Nanobody variants against a MaoC-like domain-containing protein from Actinomycetes

Target sequence: MTRTPVTLLPGAQLESRRIGPITQTDIVRFAGAGGDFNPLHHDPDYAIRAGLPGVISMGQMQAGMLAAWVSDLVHIEHLISYSVRFASPLRIGETIDLAGQVDSIDAATAIATLSLHAKSGERVVITGVAQVRITVSH

Starting nanobody, numbered sequentially along the chain: QLQLVESGGGLVQAGGSLRLSCTASGSTDAWGWFRQGPGKEREFVASISGNGDSTIYADSVKGRFTISRDNAKNTLYLQMNSLKSEDTAVYYCAAQIVVQRGDSGIHWGKGTRVTVSS

Here is the predicted structure of the unmutated complex.
């Protein structure tokens, strides 16, 4: 059964969600499930030798968290497109805040465009753009 | 519970102007106008962001309608110029609080009727 698309006004804010602190276990589980064995994700000594302060998460993990969060708000069956830009690595011990807003709607097609982001403090980790099917009226 | 009360509707000649108002009982985030013409689905008209910096208009009203808000008075306005017969509709004020899981946070007024005579 398909849920009714939500109604969104341009300028509306999405309820933020805080995730973290991110653990080594979180990163290793995600890397293992995706088959990514890059030592930057699980080997602290390797990451330090590579000039990082410690292990970093995979970009797909942040992208998945952002997508899951927005899908909870607008219903996954109405998420038409989702794209992301990675801005900085997510590190062990960090907490991120997911947030977003409605940039525009196209009333003729009943599609809204959302901008999304995850930040650790003021530092942007990932940004996203989603197009979602909406209800224009009741 | 947020309450919205529209006013300013009426009968106006084509080419004329009308200003709609909507007063809210409390703070809003995004705020806007929808309309429902005879035999038509409700359609988006215009919206404005919480701080007033961003406005969006339906193509059918761009250049003719201006949305604004006065946050000190909790009031939203729609200035409608160069009115056409297709602008005849019941105009609904809609305000959106933060969109939450399972609740878009949208609230509607009862509507105010605008009739544009040719």
């Amino acid at each position: 059964m398909t849920r009714t698309p939500v109604t969104l006004l341009p300028g509306a804010q999405l309820e933020s969600r805080r995730i973290g602190p991110i653990t080594q276990t979180d990163i290793v589980r995600f890397a293992g499930a995706g088959g990514d064995f890059n030592p930057l994700h699980h080997d602290p000594d390797y990451a330090i030798r590579a000039g990082l302060p410690g292990v970093i998460s995979m970009g797909q993990m942040q992208a998945g968290m952002l997508a899951a969060w927005v899908s909870d708000l607008v219903h996954i069956e109405h998420l038409i497109s989702y794209s992301v830009r990675f801005a900085s690595p997510l590190r062990i011990g960090e907490t991120i805040d997911l947030a977003g807003q409605v940039d525009s709607i196209d009333a003729a097609t009943a599609i809204a465009t959302l901008s999304l982001h995850a930040k650790s403090g003021e530092r942007v980790v990932i940004t996203g753009v989603a197009q979602v099917r909406i209800t224009v009226s009741h | 519970q947020l309450q919205l009360v529209e006013s300013g509707g009426g009968l106006v000649q084509a080419g004329g102007s009308l200003r709609l108002s909507c007063t809210a009982s409390g703070s809003t985030d995004a705020w806007g106008w929808f309309r429902q013409g005879p035999g038509k689905e409700r359609e988006f008209v215009a919206s404005i962001s919480g701080n007033g910096d961003s406005t969006i208009y339906a193509d059918s009203v761009k250049g003719r309608f201006t949305i604004s808000r006065d946050n000190a008075k909790n009031t939203l306005y729609l200035q409608m110029n160069s009115l056409k017969s297709e602008d005849t509709a019941v105009y609904y004020c809609a305000a959106q609080i933060v969109v939450q899981r399972g609740d878009s946070g949208i609230h509607w007024g009862k509507g105010t009727r605008v009739t544009v005579s040719s």

All structures and changes in binding described here are computed predictions, not laboratory measurements.

1. Problem: The nanobody's Trp31 only grazes target Leu9. What does W31M do? Solution: Predicted binding is about the same, so the starting sequence remains the working design. Met31 grazes Leu9 too, while nanobody Arg42 loses contact with target Ser137. Neither side chain at position 31 seems to contribute much directly.

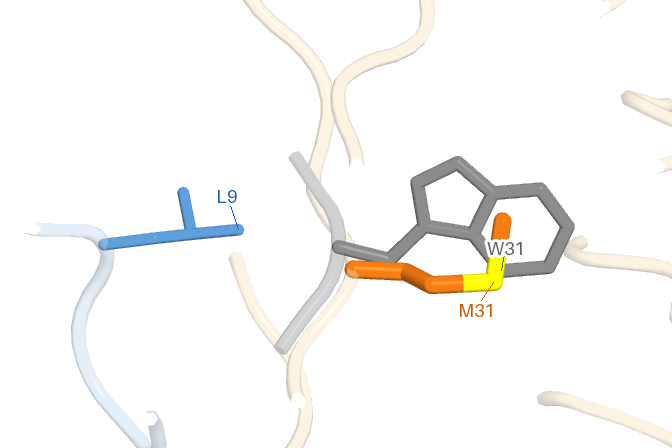
W31M beside target Leu9, with the old side chain in gray, the new one in orange and the target in blue. Only one of the repeated predictions is pictured each time, with dashes for its possible hydrogen bonds; the text counts only contacts that most of the models share.

2. Problem: The nanobody's Gly105 has no lasting contact with the target. How does G105T fare? Solution: Predicted affinity rises, and this variant becomes the working design. Thr105 merely brushes target Thr7, but nanobody Ser104 gains hydrogen bonds to Thr7 and nanobody Ile106 reaches target Leu8. Contacts with target Ser137 and Ile105 are lost. Replacing a flexible glycine may steady the neighboring residues against the target.

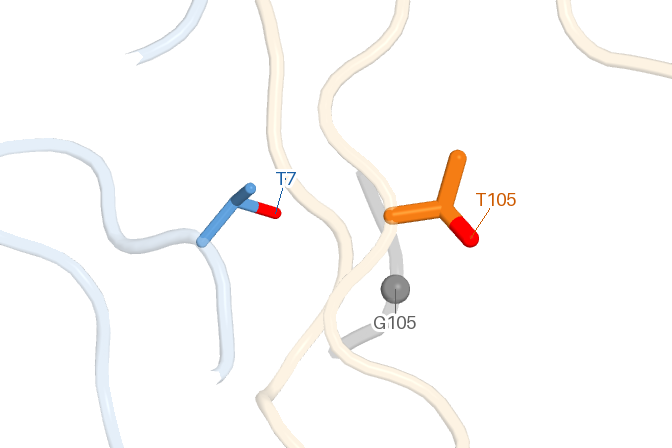
G105T with target Thr7.

3. Problem: The nanobody's Ser47 hydrogen-bonds to the backbone of target Pro10, and its Ile106 lies against target Thr7, Leu8 and Leu9. What follows from S47R/I106A? Solution: The variant is expected to be a far weaker binder and is set aside. It cannot be reliably placed on the target. Arginine may crowd Pro10 and alanine may give up nonpolar contact, but their effects cannot be separated here.

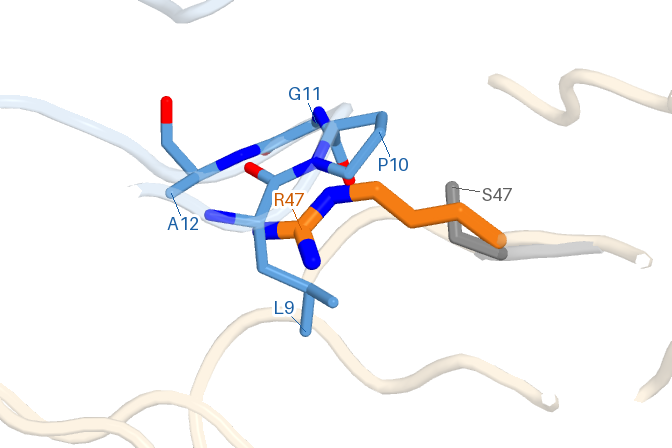
S47R, overlaid on the earlier pose, with target Leu9 through Ala12.

4. Problem: I106G removes the nanobody side chain that covers target Thr7, Leu8 and Leu9. What happens? Solution: Predicted affinity falls sharply, and Ile106 stays. No dependable binding arrangement emerges, probably because glycine offers no hydrophobic bulk and loosens the backbone.

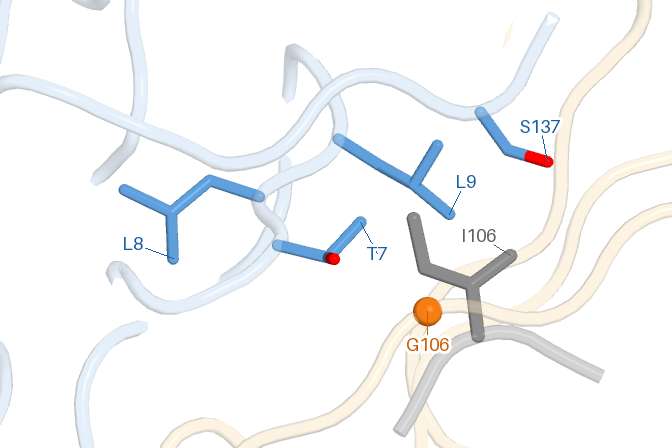
I106G with target Thr7, Leu8, Leu9 and Ser137.

5. Problem: I106K puts a long, charged side chain where the nanobody's isoleucine meets target Thr7 through Leu9. How does it compare? Solution: It scores far below the working design and is dropped. Lys106 touches all three residues and even hydrogen-bonds to Thr7 and the Leu8 backbone, so the contacts alone do not explain the loss. A charge may be costly beside these leucines.

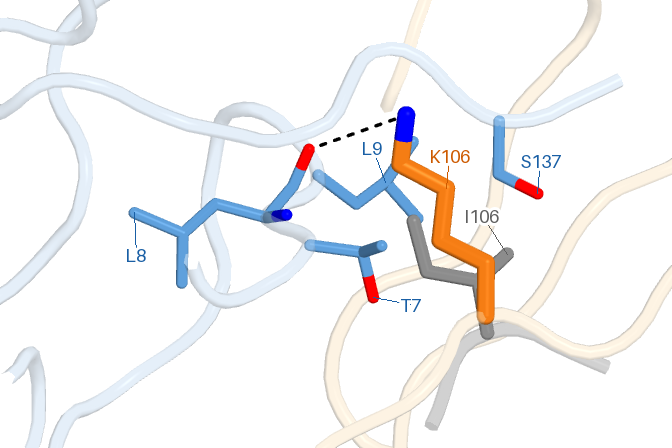
I106K near target Thr7, Leu8, Leu9 and Ser137.

6. Problem: The nanobody's Val99 nestles against target Leu8 and Leu14, pairing its backbone with those of target Gln13 and Glu15. What is the effect of V99M? Solution: Predicted binding is much weaker, so valine is retained. The variant's position on the target is uncertain. Compact, beta-branched valine suits strand-like pairing, which the longer methionine may disturb.

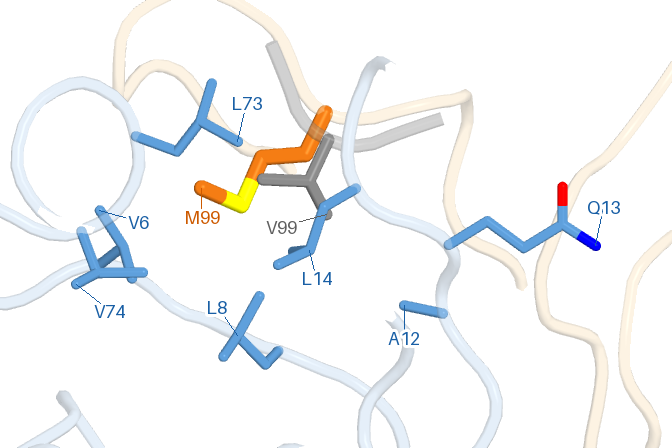
V99M among target residues including Leu8, Gln13, Leu14 and Leu73.

7. Problem: The nanobody's Gln96 hydrogen-bonds to the target backbone at Thr7 and Leu9 and touches Leu8 and Leu9. What does Q96N do? Solution: The variant underperforms in silico and is not kept. Asn96 makes no consistent contact, and the nanobody shifts, its Asp29 leaving target Gln13 and its Ile56 meeting target Gly11 and Gln101. One carbon shorter, asparagine probably cannot reach the same backbone groups.

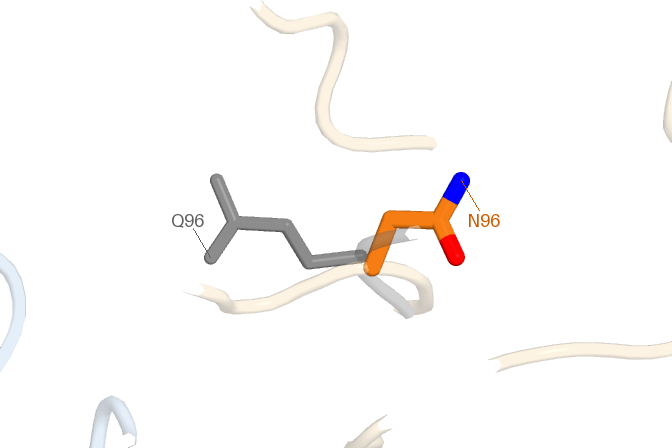
Q96N, with the earlier nanobody overlaid on the new pose and no target residue near enough to draw.

8. Problem: The nanobody's Arg101 makes only glancing contact with target Glu15, Asp72 and Leu73. How does R101N fare? Solution: Predicted affinity falls steeply, and arginine stays. No trustworthy pose is found. Such light contacts do not account for so large a loss, though arginine's positive charge may attract the two acidic residues from a distance.

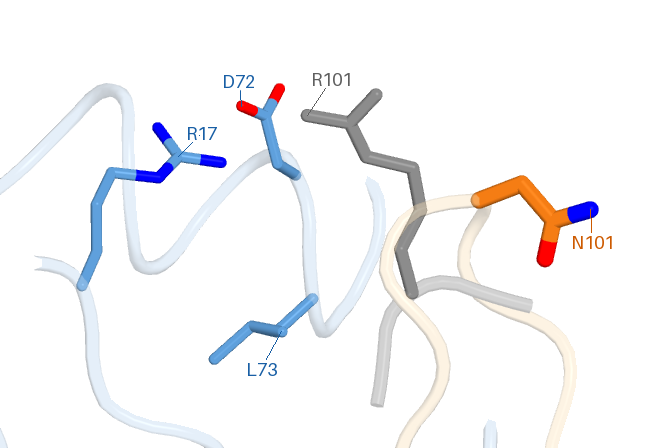
R101N with target Arg17, Asp72 and Leu73.

9. Problem: In the working design, which carries G105T, Trp31 has no persistent target contact. What does W31M do here? Solution: The variant outperforms the working design in silico and replaces it. Met31 just skims target Leu9, too little to explain the gain. The same swap was neutral earlier, so its effect may depend on the loop containing nanobody Thr105.

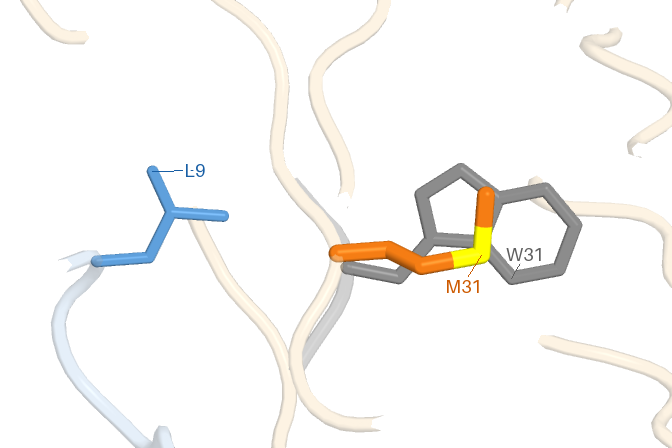
W31M next to target Leu9.

10. Problem: V99L adds one carbon to the nanobody residue that sits against target Leu8 and Leu14 and pairs with target Gln13 and Glu15. What results? Solution: A much weaker binder is expected, and the swap is discarded. The complex cannot be modelled with confidence. Leucine, like methionine, is hydrophobic, so size and branching probably matter here.

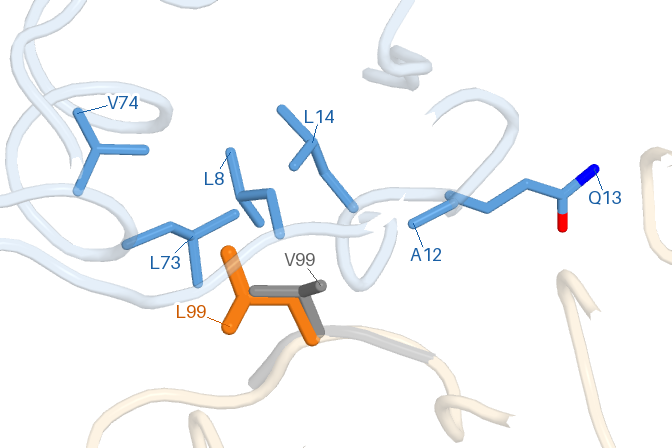
V99L amid target residues including Leu8, Leu14, Leu73 and Val74.

11. Problem: The nanobody's Val99 holds those same contacts, and its Gln100 rests against target Glu15. How does V99Y/Q100L compare? Solution: It scores far below the working design, which is unchanged. No convincing pose emerges. An oversized tyrosine would fit the other results at position 99, but leucine beside a charged glutamate could also contribute.

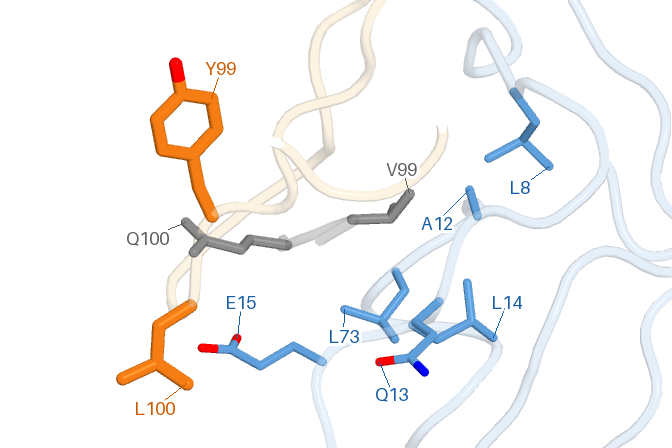
V99Y/Q100L, overlaid on the earlier pose, with target residues including Leu8, Leu14 and Glu15.

12. Problem: The nanobody's Ala30 touches target Leu9, Gly11 and Ala12, while its Ser104 touches target Val6 and hydrogen-bonds to target Thr7 through both backbone and side chain. What does A30V/S104T do? Solution: Predicted binding is stronger, and both swaps enter the working design. Val30 and Thr104 keep the same partners, although the side-chain hydrogen bond to Thr7 disappears. Target Gln13 loses nanobody Asp29 but gains packing with nanobody Val99. Slightly larger, branched side chains may fit more snugly, though neither swap can be credited alone.

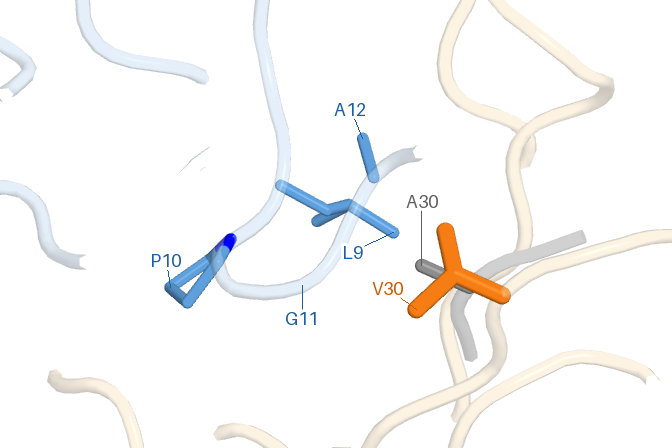
A30V with target Leu9, Pro10, Gly11 and Ala12.

13. Problem: The nanobody's Ser47 hydrogen-bonds to the target's Pro10 backbone, and its Thr104 meets target Val6 and Thr7. What follows from S47L/T104R? Solution: The variant underperforms by a wide margin in silico and is left behind. Its placement is unresolved. Leucine cannot make serine's hydrogen bond, and arginine may be too bulky beside Val6, so either or both could be responsible.

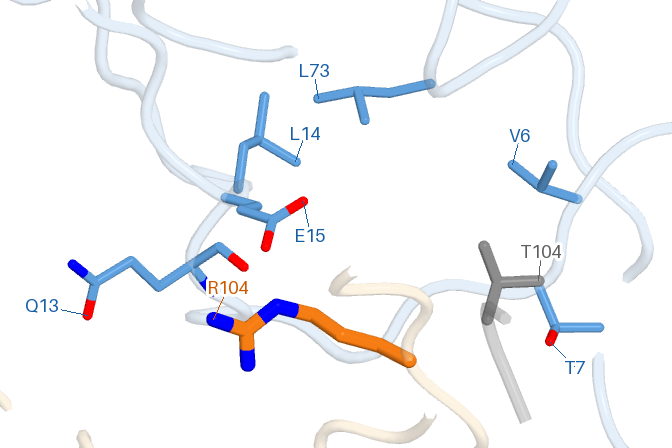
T104R, overlaid on the earlier pose, with target residues including Val6, Thr7 and Leu14.

14. Problem: With Val30, Met31 and Thr104 now in the nanobody, its Gln96 still touches target Leu9 and hydrogen-bonds to the target backbone at Thr7 and Leu9. What does Q96N do in this setting? Solution: Predicted affinity falls a long way, so glutamine remains. Asn96 again lacks a steady partner, and the pose moves, taking Val30 from target Leu9, Gly11 and Ala12 to Gln13. Glutamine's reach appears to keep the two proteins aligned.

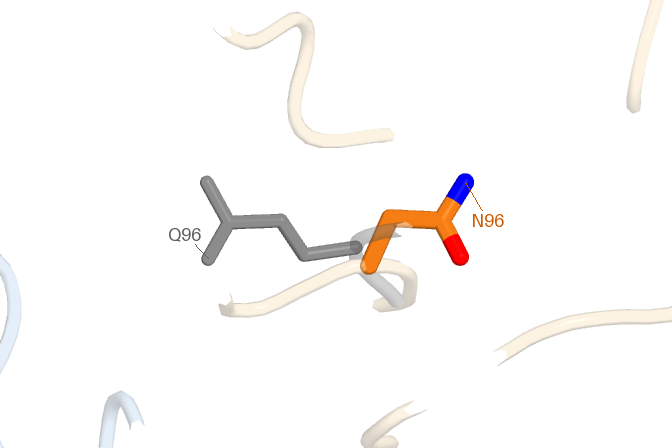
Q96N, with the previous nanobody superimposed on the new pose and no target residue within drawing range.

15. Problem: The nanobody's Ile56 leans on target Pro10, and its Gln100 on target Glu15. How does I56Y/Q100R fare? Solution: Predicted binding is weaker, and neither swap is kept. Tyr56 touches target Pro10 and Gly11, while Arg100 meets Glu15 without forming a salt bridge. Contacts appear at target Ser137 and His138, but nanobody Ala94, Val99 and Ile106 lose packing against target Leu9, Gln13 and Leu8, respectively. The pair may trade central contacts for peripheral ones.

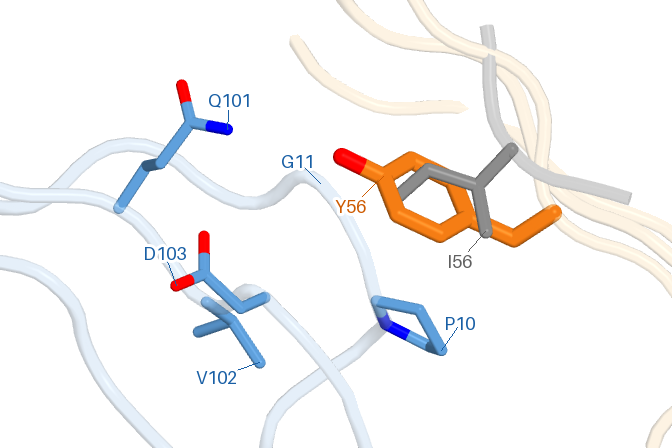
I56Y with target Pro10, Gly11 and Gln101 through Asp103.

The best design overall is variant 12, carrying A30V/W31M/S104T/G105T. It is expected to be a far stronger binder than the starting nanobody, and its interface is modelled with confidence.

Final sequence: QLQLVESGGGLVQAGGSLRLSCTASGSTDVMGWFRQGPGKEREFVASISGNGDSTIYADSVKGRFTISRDNAKNTLYLQMNSLKSEDTAVYYCAAQIVVQRGDTTIHWGKGTRVTVSS

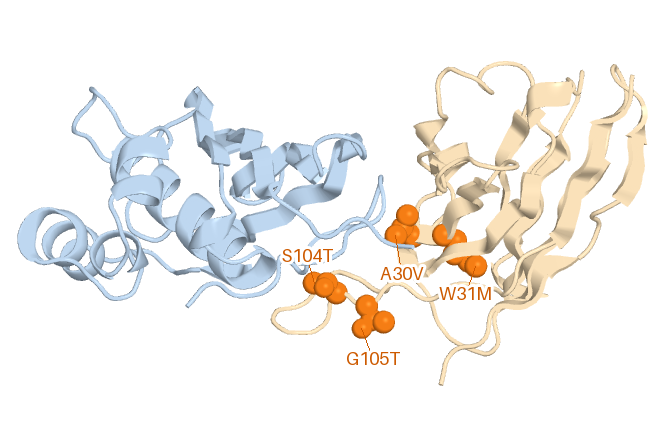
The final complex, with the target in pale blue, the nanobody in pale orange and the side chains that differ from the start as orange spheres.

The predictions favor a nanobody that follows the target's loop from Val6 to Glu15, hydrogen-bonding to its backbone and covering its leucines. On the nanobody, this calls for glutamine's long amide at 96, compact valine at 99, hydrophobic isoleucine at 106 and arginine at 101, perhaps for its charge. Threonine is preferred to glycine at 105 and, with it in place, methionine to tryptophan at 31. Val30 and Thr104 are favored as a pair. Ser47, Ile56 and Gln100 supply further contacts, though they were changed only in double swaps.

The predictions argue against shortening position 96, enlarging 99, putting asparagine at 101, or stripping or charging the side chain at 106.